# Antibody mutants against a Mobiluncus VapC toxin

The target is a type II toxin-antitoxin system VapC family toxin from Mobiluncus: MIVDTSVLIAIMAREPGYREYLEKILRSDDTKISAGTAVEFELVARKYGNPPQVLHALGIEITPVDQTHLHWARYAIKNFARGSGSPAELNFGDCFSYAASRALNEPLLFKGTDFSATDVIAA

Starting antibody Fv, numbered sequentially along each chain: VH: QVQLVQSGAEVKKPGASVKVSCKGSGYIFTKHPMHWVRQAPGQRLEWIGEIDAEDGEAKYNQKFKGRVTLTVDISASTAYMELSSLRSEDTAVYYCARLFNRRSPAGMLGIWGQGTLVTVSS VL: DVVMTQSPLSLPVTPGEPASISCRSSQSLVNKYGVQVLNWYLQKPGQSPQLLIYGALWLLSGVPDRFSGSGSGTDFTLKISRVEAEDVGVYYCMQVLQTPRTFGQGTKVEIK

Modelled complex:
């Protein structure tokens, strides 16, 4: 299972519904985050506490941004990003989460409808 | 759904051995160590040990070293705890348990078997 | 071995009143990453233990919000803001910093 920044922020900020995200991560055999998504999370979430400690506590594996990941990030830019004409309107950070989901062929855990207009399988 | 199903209750005489089984289902058995915990009547929970389901390496609570043996049968997705030289104070409910998440340092034993009562009496 | 000490060992309560359970470790349970490796379990009569709180602070999904965990280092507390009849049982803290994993003596919560 791949995790998006939106879920980790919801957990750290204790947003309504955060405990369901938390339990999905804790019950998963293999929860992963793109290294690109991890950078975004640490930048955005530092005001809520210690983001690297949260990743460690939840047992989340960081996956590399390699050539396969880049292929899928380019695919997201063309088909789902802002300016593509798609209603998904993925931003820079979203493309990393999307790409990890497709590159590893794993469902993506995200808040609300953030990726619903894409072809990722929701976790 | 992840489940741990244990063998039935046993009555043993002092000096005998007992072997309790724990069958895991709903997950990849080799990815998760199996833990064993016991509880004598009216007493605290006591960790016995853990076994790596992939390579069969076990760690034991020193209190039980020499009397307990943990094993696995990967093809049957089953873990075993054998306790030898039984004494009356070994009368307890024996649990197998698994972590929710093998990667989290919080070490959460979140999935438990139903327990197996072992009674040691003359 | 890390020694875990719970207080009180018996806690008779009136429904609707708060309850507080203390757990103390013989050494710090904060690992090198700053994670508090202490968990709380409830064992209801005739049942297997069930996890309530992990990492000293975090409630498992499905655990009512009247439960809370706190602590740092060696002193940990589980609180129930308003005890309900379904909360009866024995509460255990467990450390996972070191092998062997060790439990507190248990705190039996029961209705007066």
């Amino acid at each position: 299972m791949i995790v998006d920044t939106s879920v980790l922020i919801a957990i750290m900020a204790r947003e309504p519904g955060y405990r369901e995200y938390l339990e999905k991560i804790l019950r998963s055999d293999d929860t992963k985050i793109s290294a690109g998504t991890a950078v975004e999370f640490e930048l955005v979430a530092r005001k809520y506490g210690n983001p690297p400690q949260v990743l460690h506590a939840l047992g989340i594996e960081i996956t590399p941004v390699d050539q396969t990941h880049l292929h899928w990030a380019r695919y997201a830019i063309k088909n789902f990003a802002r300016g593509s004409g798609s209603p998904a309107e993925l931003n820079f950070g979203d493309c990393f989460s999307y790409a990890a989901s497709r590159a590893l062929n794993e469902p993506l855990l995200f808040k609300g409808t953030d990726f619903s207009a894409t072809d990722v399988i929701a976790a | 759904q992840v489940q741990l199903v244990q063998s039935g209750a046993e009555v043993k005489k002092p000096g005998a051995s007992v072997k309790v089984s724990c069958k895991g289902s709903g997950y990849i058995f080799t990815k998760h160590p199996m833990h064993w915990v016991r509880q004598a009547p009216g007493q605290r929970l006591e960790w016995i040990g853990e076994i790596d389901a992939e390579d069969g390496e076990a760690k034991y609570n020193q209190k039980f070293k020499g009397r307990v043996t943990l094993t696995v049968d990967i093809s049957a997705s089953t873990a075993y705890m054998e306790l030898s030289s039984l004494r009356s104070e070994d009368t307890a409910v024996y649990y197998c348990a698994r972590l929710f998440n093998r990667r989290s340092p919080a070490g959460m034993l979140g999935i438990w078997g139903q327990g197996t009562l072992v009674t040691v009496s003359s | 071995d890390v020694v875990m000490t719970q207080s009180p060992l018996s806690l008779p309560v009136t429904p609707g009143e708060p309850a507080s359970i203390s757990c103390r470790s013989s050494q710090s349970l904060v690992n090198k990453y700053g994670v508090q490796v202490l968990n709380w379990y409830l064992q209801k009569p005739g049942q297997s233990p069930q996890l309530l709180i992990y990492g000293a602070l975090w409630l498992l999904s499905g655990v009512p919000d009247r439960f809370s965990g706190s602590g740092s280092g060696t002193d940990f507390t589980l609180k129930i803001s308003r005890v309900e009849a379904e909360d009866v049982g024995v509460y255990y803290c467990m450390q996972v910093l070191q092998t062997p994993r060790t439990f507190g003596q248990g705190t039996k919560v029961e209705i007066k």

All structures and outcomes here come from computed predictions, not measurements.

## Light-chain W58→N/L59→S

Is this mutant going to bind the target worse? Yes, it is predicted to be far worse.

In the parent's CDR-L2, light-chain W58 rests against target I11, L22 and L58, and light-chain L59 against target R19. The mutant cannot be placed reliably, so its contacts are unknown. Small polar side chains probably suit this largely hydrophobic surface poorly, though either mutation could be responsible. Neither is kept.

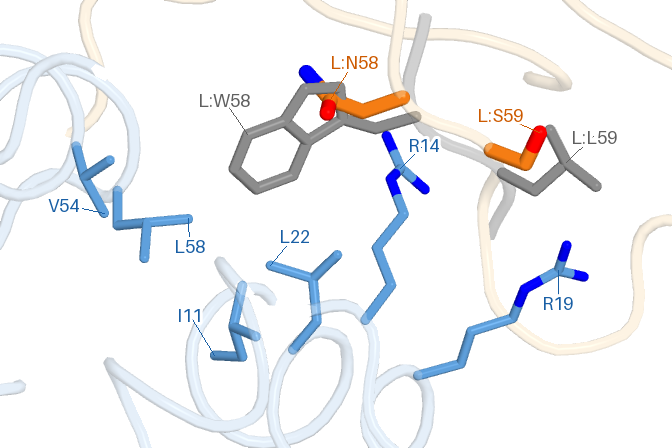
Light-chain W58→N/L59→S near target I11, R19, L22 and L58, with old side chains gray, new ones orange and target residues blue. Throughout, dashed lines are the polar contacts of just the one model drawn; the description keeps to bonds found in a majority of the models.

## Heavy-chain S104→H

Is the effect of S104→H on affinity enhancing, neutral or detrimental? Strongly detrimental, in the prediction.

Heavy-chain S104, in CDR-H3, hydrogen-bonds to the backbone of target A57. With histidine, no dependable binding arrangement emerges, perhaps because a ring cannot fit where the small hydroxyl approaches the backbone. Serine stays.

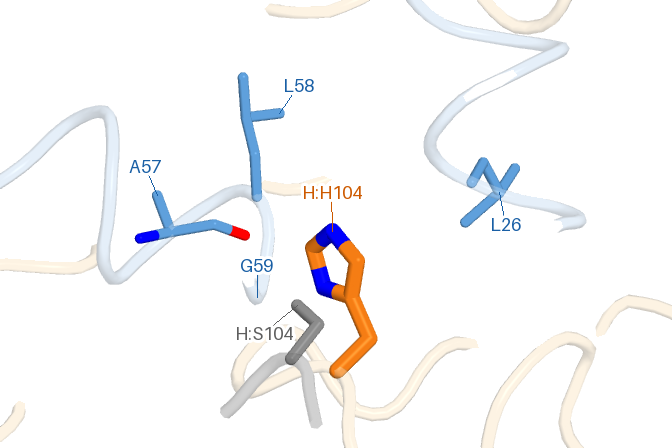
Heavy-chain S104→H near target A57, L58 and G59.

## Light-chain N31→Q/W58→V

Is this pair likely to strengthen binding? No, it is predicted to be about neutral.

In CDR-L1, glutamine gives up light-chain N31's faint contact with target H56. Valine only grazes target L22, where tryptophan covers a patch. Other contacts shift both ways, and new packing by light-chain K32, Y33 and V35 around target P52 and H56 may compensate. Tryptophan appears dispensable in this pairing, but the parent stands.

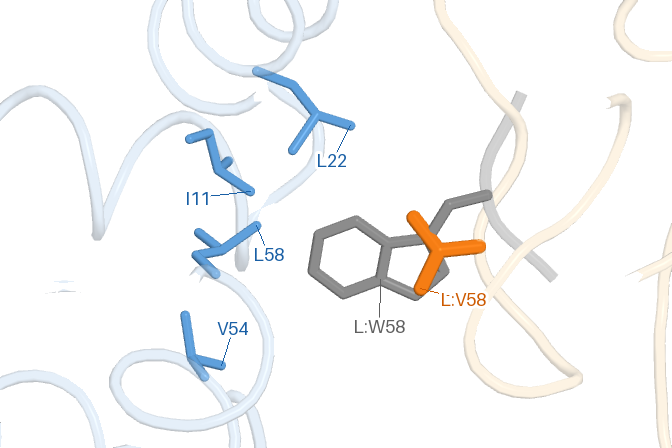
Light-chain W58→V near target I11, L22, V54 and L58.

## Light-chain N31→D/L57→F

Are these mutations favourable or unfavourable for binding? Favourable, as modelled.

Light-chain D31 turns a glancing contact with target H56 into a hydrogen bond, plausibly because carboxylate is a good acceptor for histidine. Light-chain F57 brushes target R14, whereas leucine has no lasting contact. Heavy-chain N101 and R103 also gain bonds to the target backbone. The credit cannot be divided, and both mutations enter the parent.

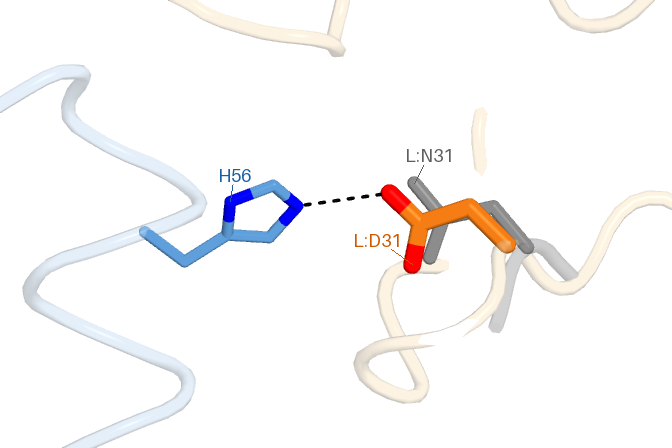
Light-chain N31→D beside target H56.

## Heavy-chain F100→M/light-chain D31→A

What is the verdict on this pair: a help, a hindrance or neither? A predicted hindrance.

Methionine, like phenylalanine, lies against target R27, but alanine cannot keep the hydrogen bond to target H56. That loss may contribute, although replacing the aromatic ring and the accompanying shifts elsewhere could also matter. The parent is retained.

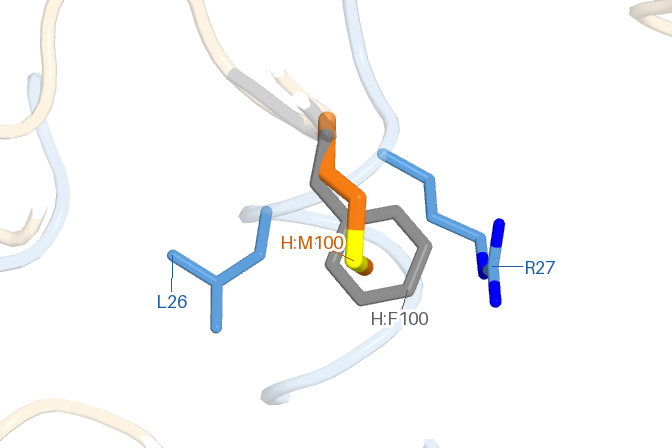
Heavy-chain F100→M near target L26 and R27.

## Heavy-chain F100→L/light-chain L60→A

Frankly, is this pair bad news for binding? No, good news: predicted binding rises.

Packing at heavy-chain position 100 moves from target R27 to L26, a natural hydrophobic partner for leucine. Light-chain A60 keeps its backbone hydrogen bond to target R19, which needs no long side chain. Heavy-chain R102 gains a salt bridge with target D30, while heavy-chain N101 changes backbone partners. Either mutation may drive the gain, and both are carried forward.

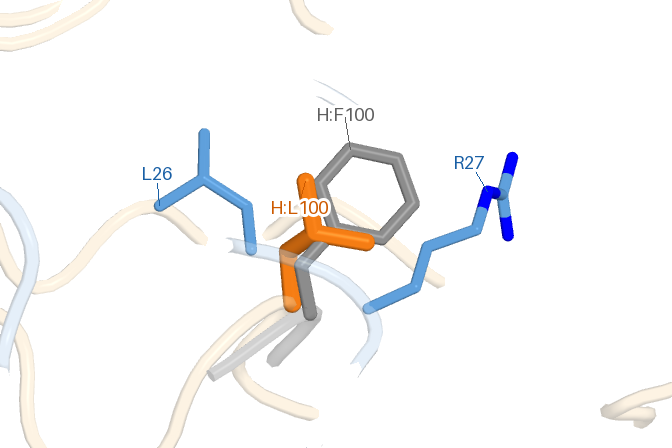
Heavy-chain F100→L near target L26 and R27.

## Heavy-chain P105→T

Is the P105→T mutant going to bind worse? No, it is expected to bind about equally.

Proline sits against target H56 and A57, whereas threonine makes a backbone-to-backbone hydrogen bond with H56. Salt bridges to target D30 and light-chain D31's hydrogen bond disappear, so gains and losses may cancel. Proline stays.

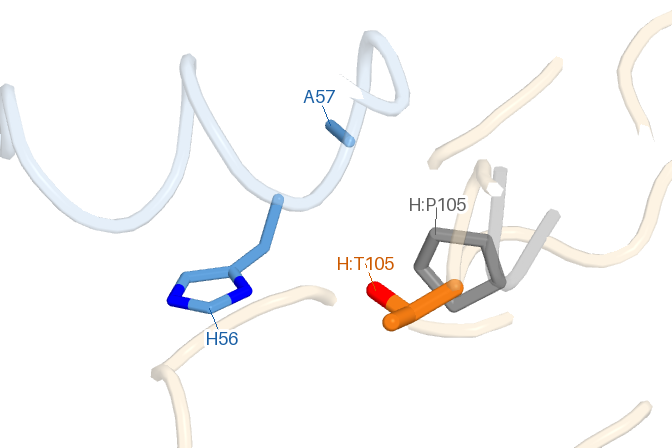
Heavy-chain P105→T beside target H56 and A57.

## Heavy-chain L100→I/N101→L

How should this pair be classed: enhancing, neutral or detrimental? Severely detrimental to computed affinity.

Isoleucine preserves the contact with target L26. Heavy-chain L101 touches target L26, D29 and L58, but lacks the amide with which asparagine bonds to the backbone of target L26 and S28. Heavy-chain K31 also loses its salt bridge to target D30. Added packing probably cannot replace these polar interactions, though isoleucine may share the blame. Both mutations are dropped.

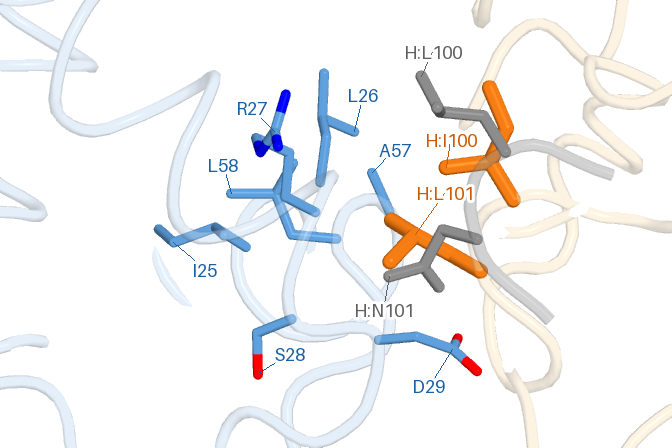
Heavy-chain L100→I/N101→L near target L26, S28, D29 and L58.

## Heavy-chain N101→V/light-chain G34→S

Is this combination likely to strengthen binding? No, it is predicted to weaken it greatly.

Valine cannot reproduce the hydrogen bonds of heavy-chain N101's amide. Light-chain G34 bonds through its backbone to target Q53, and serine might disturb a loop shape that glycine permits. The modelled complex is too uncertain to distinguish these explanations. The parent stands.

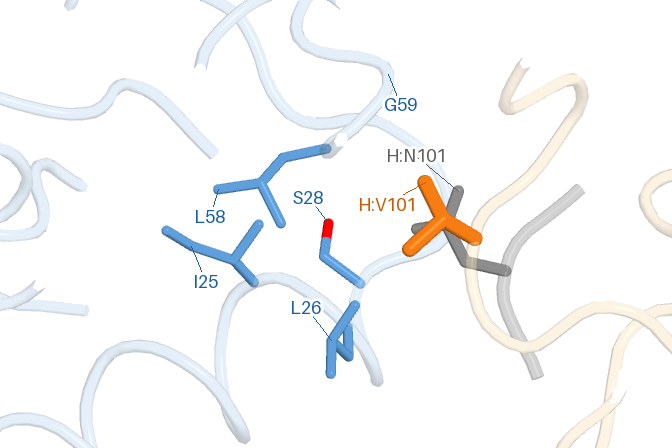
Heavy-chain N101→V near target I25, L26 and S28.

## Light-chain A60→V

Is A60→V favourable or unfavourable for binding? Unfavourable, by prediction.

The backbone bond to target R19 survives. Elsewhere, heavy-chain M108 loses contact with target L26, and heavy-chain N101 gains a bond to target I25. Valine's branching might shift the loop, but the local contacts do not explain the decline. Alanine stays.

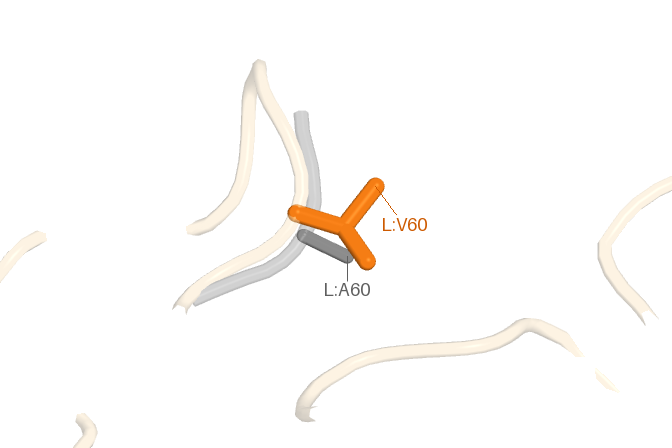
Light-chain A60→V, with no target residue near enough to show.

## Heavy-chain S104→D/P105→A

Is this pair a help, a hindrance or neither? A major hindrance to modelled binding.

Aspartate merely skims target A57 and G59, losing serine's hydrogen bond. Unlike a hydroxyl, a carboxylate cannot donate to a backbone carbonyl, which may explain the penalty. Alanine keeps proline's contact with target H56 but not A57, and light-chain Y33 loses its bond to target Q53. Neither mutation is kept.

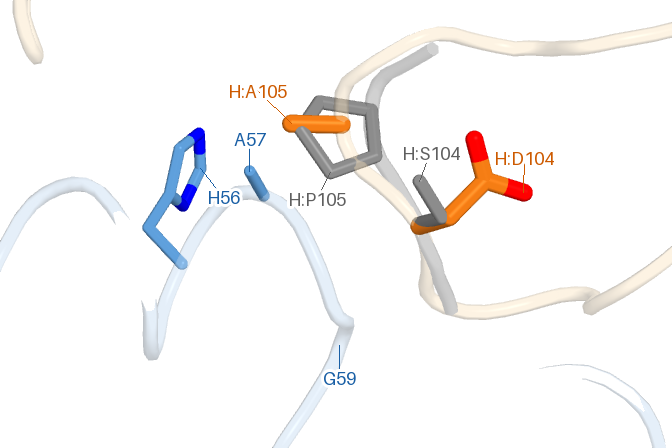
Heavy-chain S104→D/P105→A near target H56, A57 and G59.

## Light-chain Y54→W

Is Y54→W bad news for binding? No, good news: computed binding improves.

Tyrosine at this framework position contacts target L26. Tryptophan reaches target A57 and L58 as well, and heavy-chain N101 gains a bond to the backbone of target I25. The larger ring probably covers the hydrophobic surface spanning these helices more fully. This mutant becomes the parent.

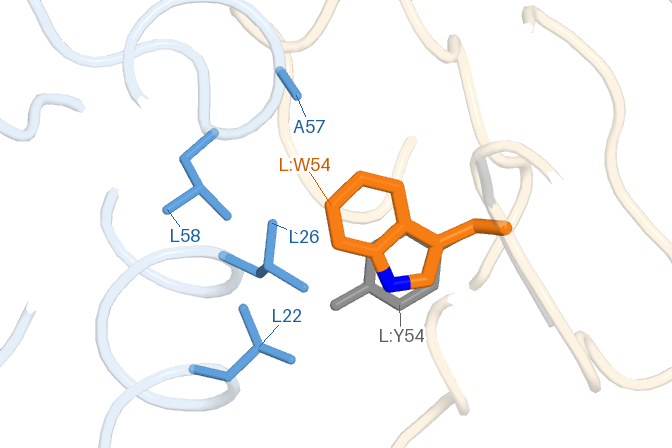
Light-chain Y54→W near target L22, L26, A57 and L58.

## Heavy-chain L100→N

Is the L100→N mutant going to bind worse? Yes, worse, according to the prediction.

Leucine lies against target L26 and R27 in this parent, while asparagine finds no stable partner. Neighbouring heavy-chain N101 loses its hold on target I25 and L26, bonding to target L58 instead. Because the exchanged side chains are similar in size, hydrophobic character seems to matter. Leucine stays.

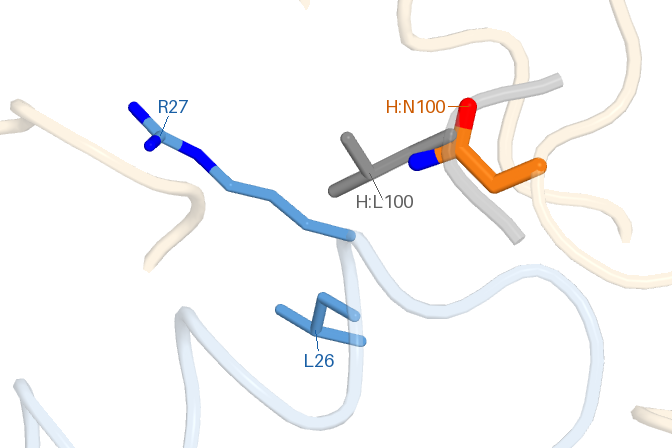
Heavy-chain L100→N near target L26 and R27.

## Heavy-chain P105→A

Is P105→A enhancing, neutral or detrimental? Roughly neutral for predicted affinity.

Alanine gives up target A57 but still touches target H56 and adds a backbone hydrogen bond to it. This tolerance points to heavy-chain S104→D as the likelier cause of the earlier pair's decline, although the parents differ. Proline is retained.

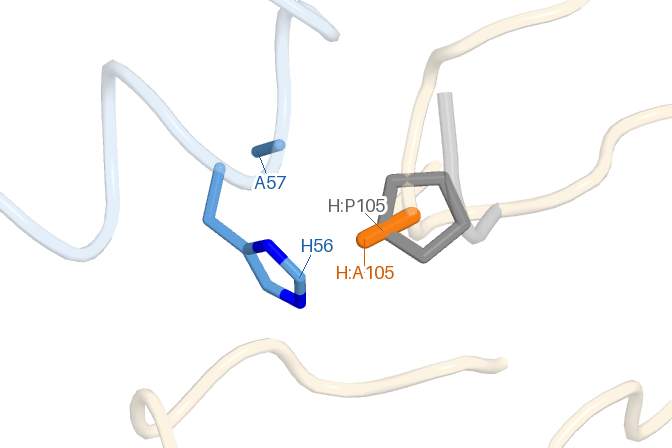
Heavy-chain P105→A beside target H56 and A57.

## Heavy-chain N101→V/light-chain F57→W

Are these mutations likely to strengthen binding? No, they are expected to weaken it sharply.

Valine still touches target L26 but forfeits asparagine's bonds to the backbone of target I25 and L26. Tryptophan loses phenylalanine's marginal contact with target R14, and heavy-chain contacts around target D29 rearrange. The missing amide is the likeliest cause, since every mutant lacking it fares far worse, though each carries a second mutation. The parent stands.

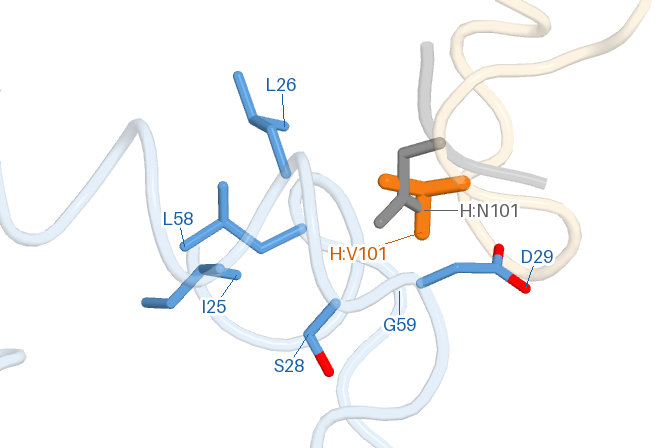
Heavy-chain N101→V near target I25, L26, S28 and D29.

## What this target wants from a binder

The best design combines heavy-chain F100→L with light-chain N31→D/Y54→W/L57→F/L60→A and is predicted to bind far better than the start, with a confidently modelled interface.

Its sequence is: VH: QVQLVQSGAEVKKPGASVKVSCKGSGYIFTKHPMHWVRQAPGQRLEWIGEIDAEDGEAKYNQKFKGRVTLTVDISASTAYMELSSLRSEDTAVYYCARLLNRRSPAGMLGIWGQGTLVTVSS VL: DVVMTQSPLSLPVTPGEPASISCRSSQSLVDKYGVQVLNWYLQKPGQSPQLLIWGAFWLASGVPDRFSGSGSGTDFTLKISRVEAEDVGVYYCMQVLQTPRTFGQGTKVEIK

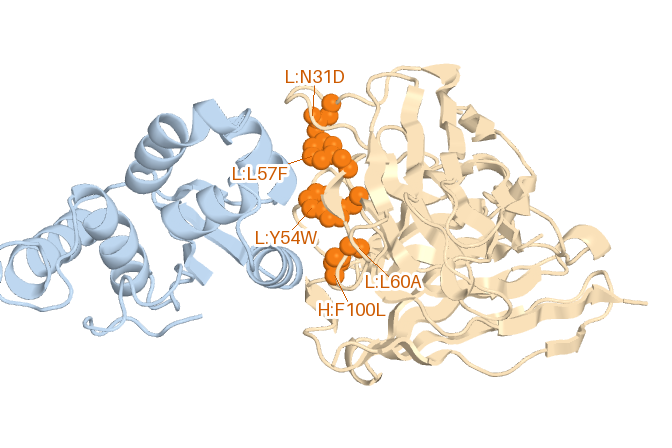
The final complex, with the target pale blue, the binder pale orange and side chains that differ from the start as orange spheres.

The predictions favour hydrophobic cover around target L26, A57 and L58, supplied by leucine at heavy-chain 100 and tryptophan at light-chain 54. They also favour compact hydrogen-bond donors against the target backbone: asparagine at heavy-chain 101 and serine at 104. Around this core, heavy-chain K31, R102 and R103 meet the acidic target residues D30 and E61, and light-chain D65 pairs with target R19, though no mutant tests these positions directly.

Light-chain D31, facing target H56, appears useful, but the evidence comes from paired mutations. Alanine is preferred to valine at light-chain 60. Heavy-chain 105 tolerates alanine or threonine, and light-chain 58 accepts valine in one pairing.

The predictions argue against nonpolar replacements at heavy-chain 101, bulk or negative charge at heavy-chain 104, and polar side chains at heavy-chain 100 or at light-chain 58 and 59 together.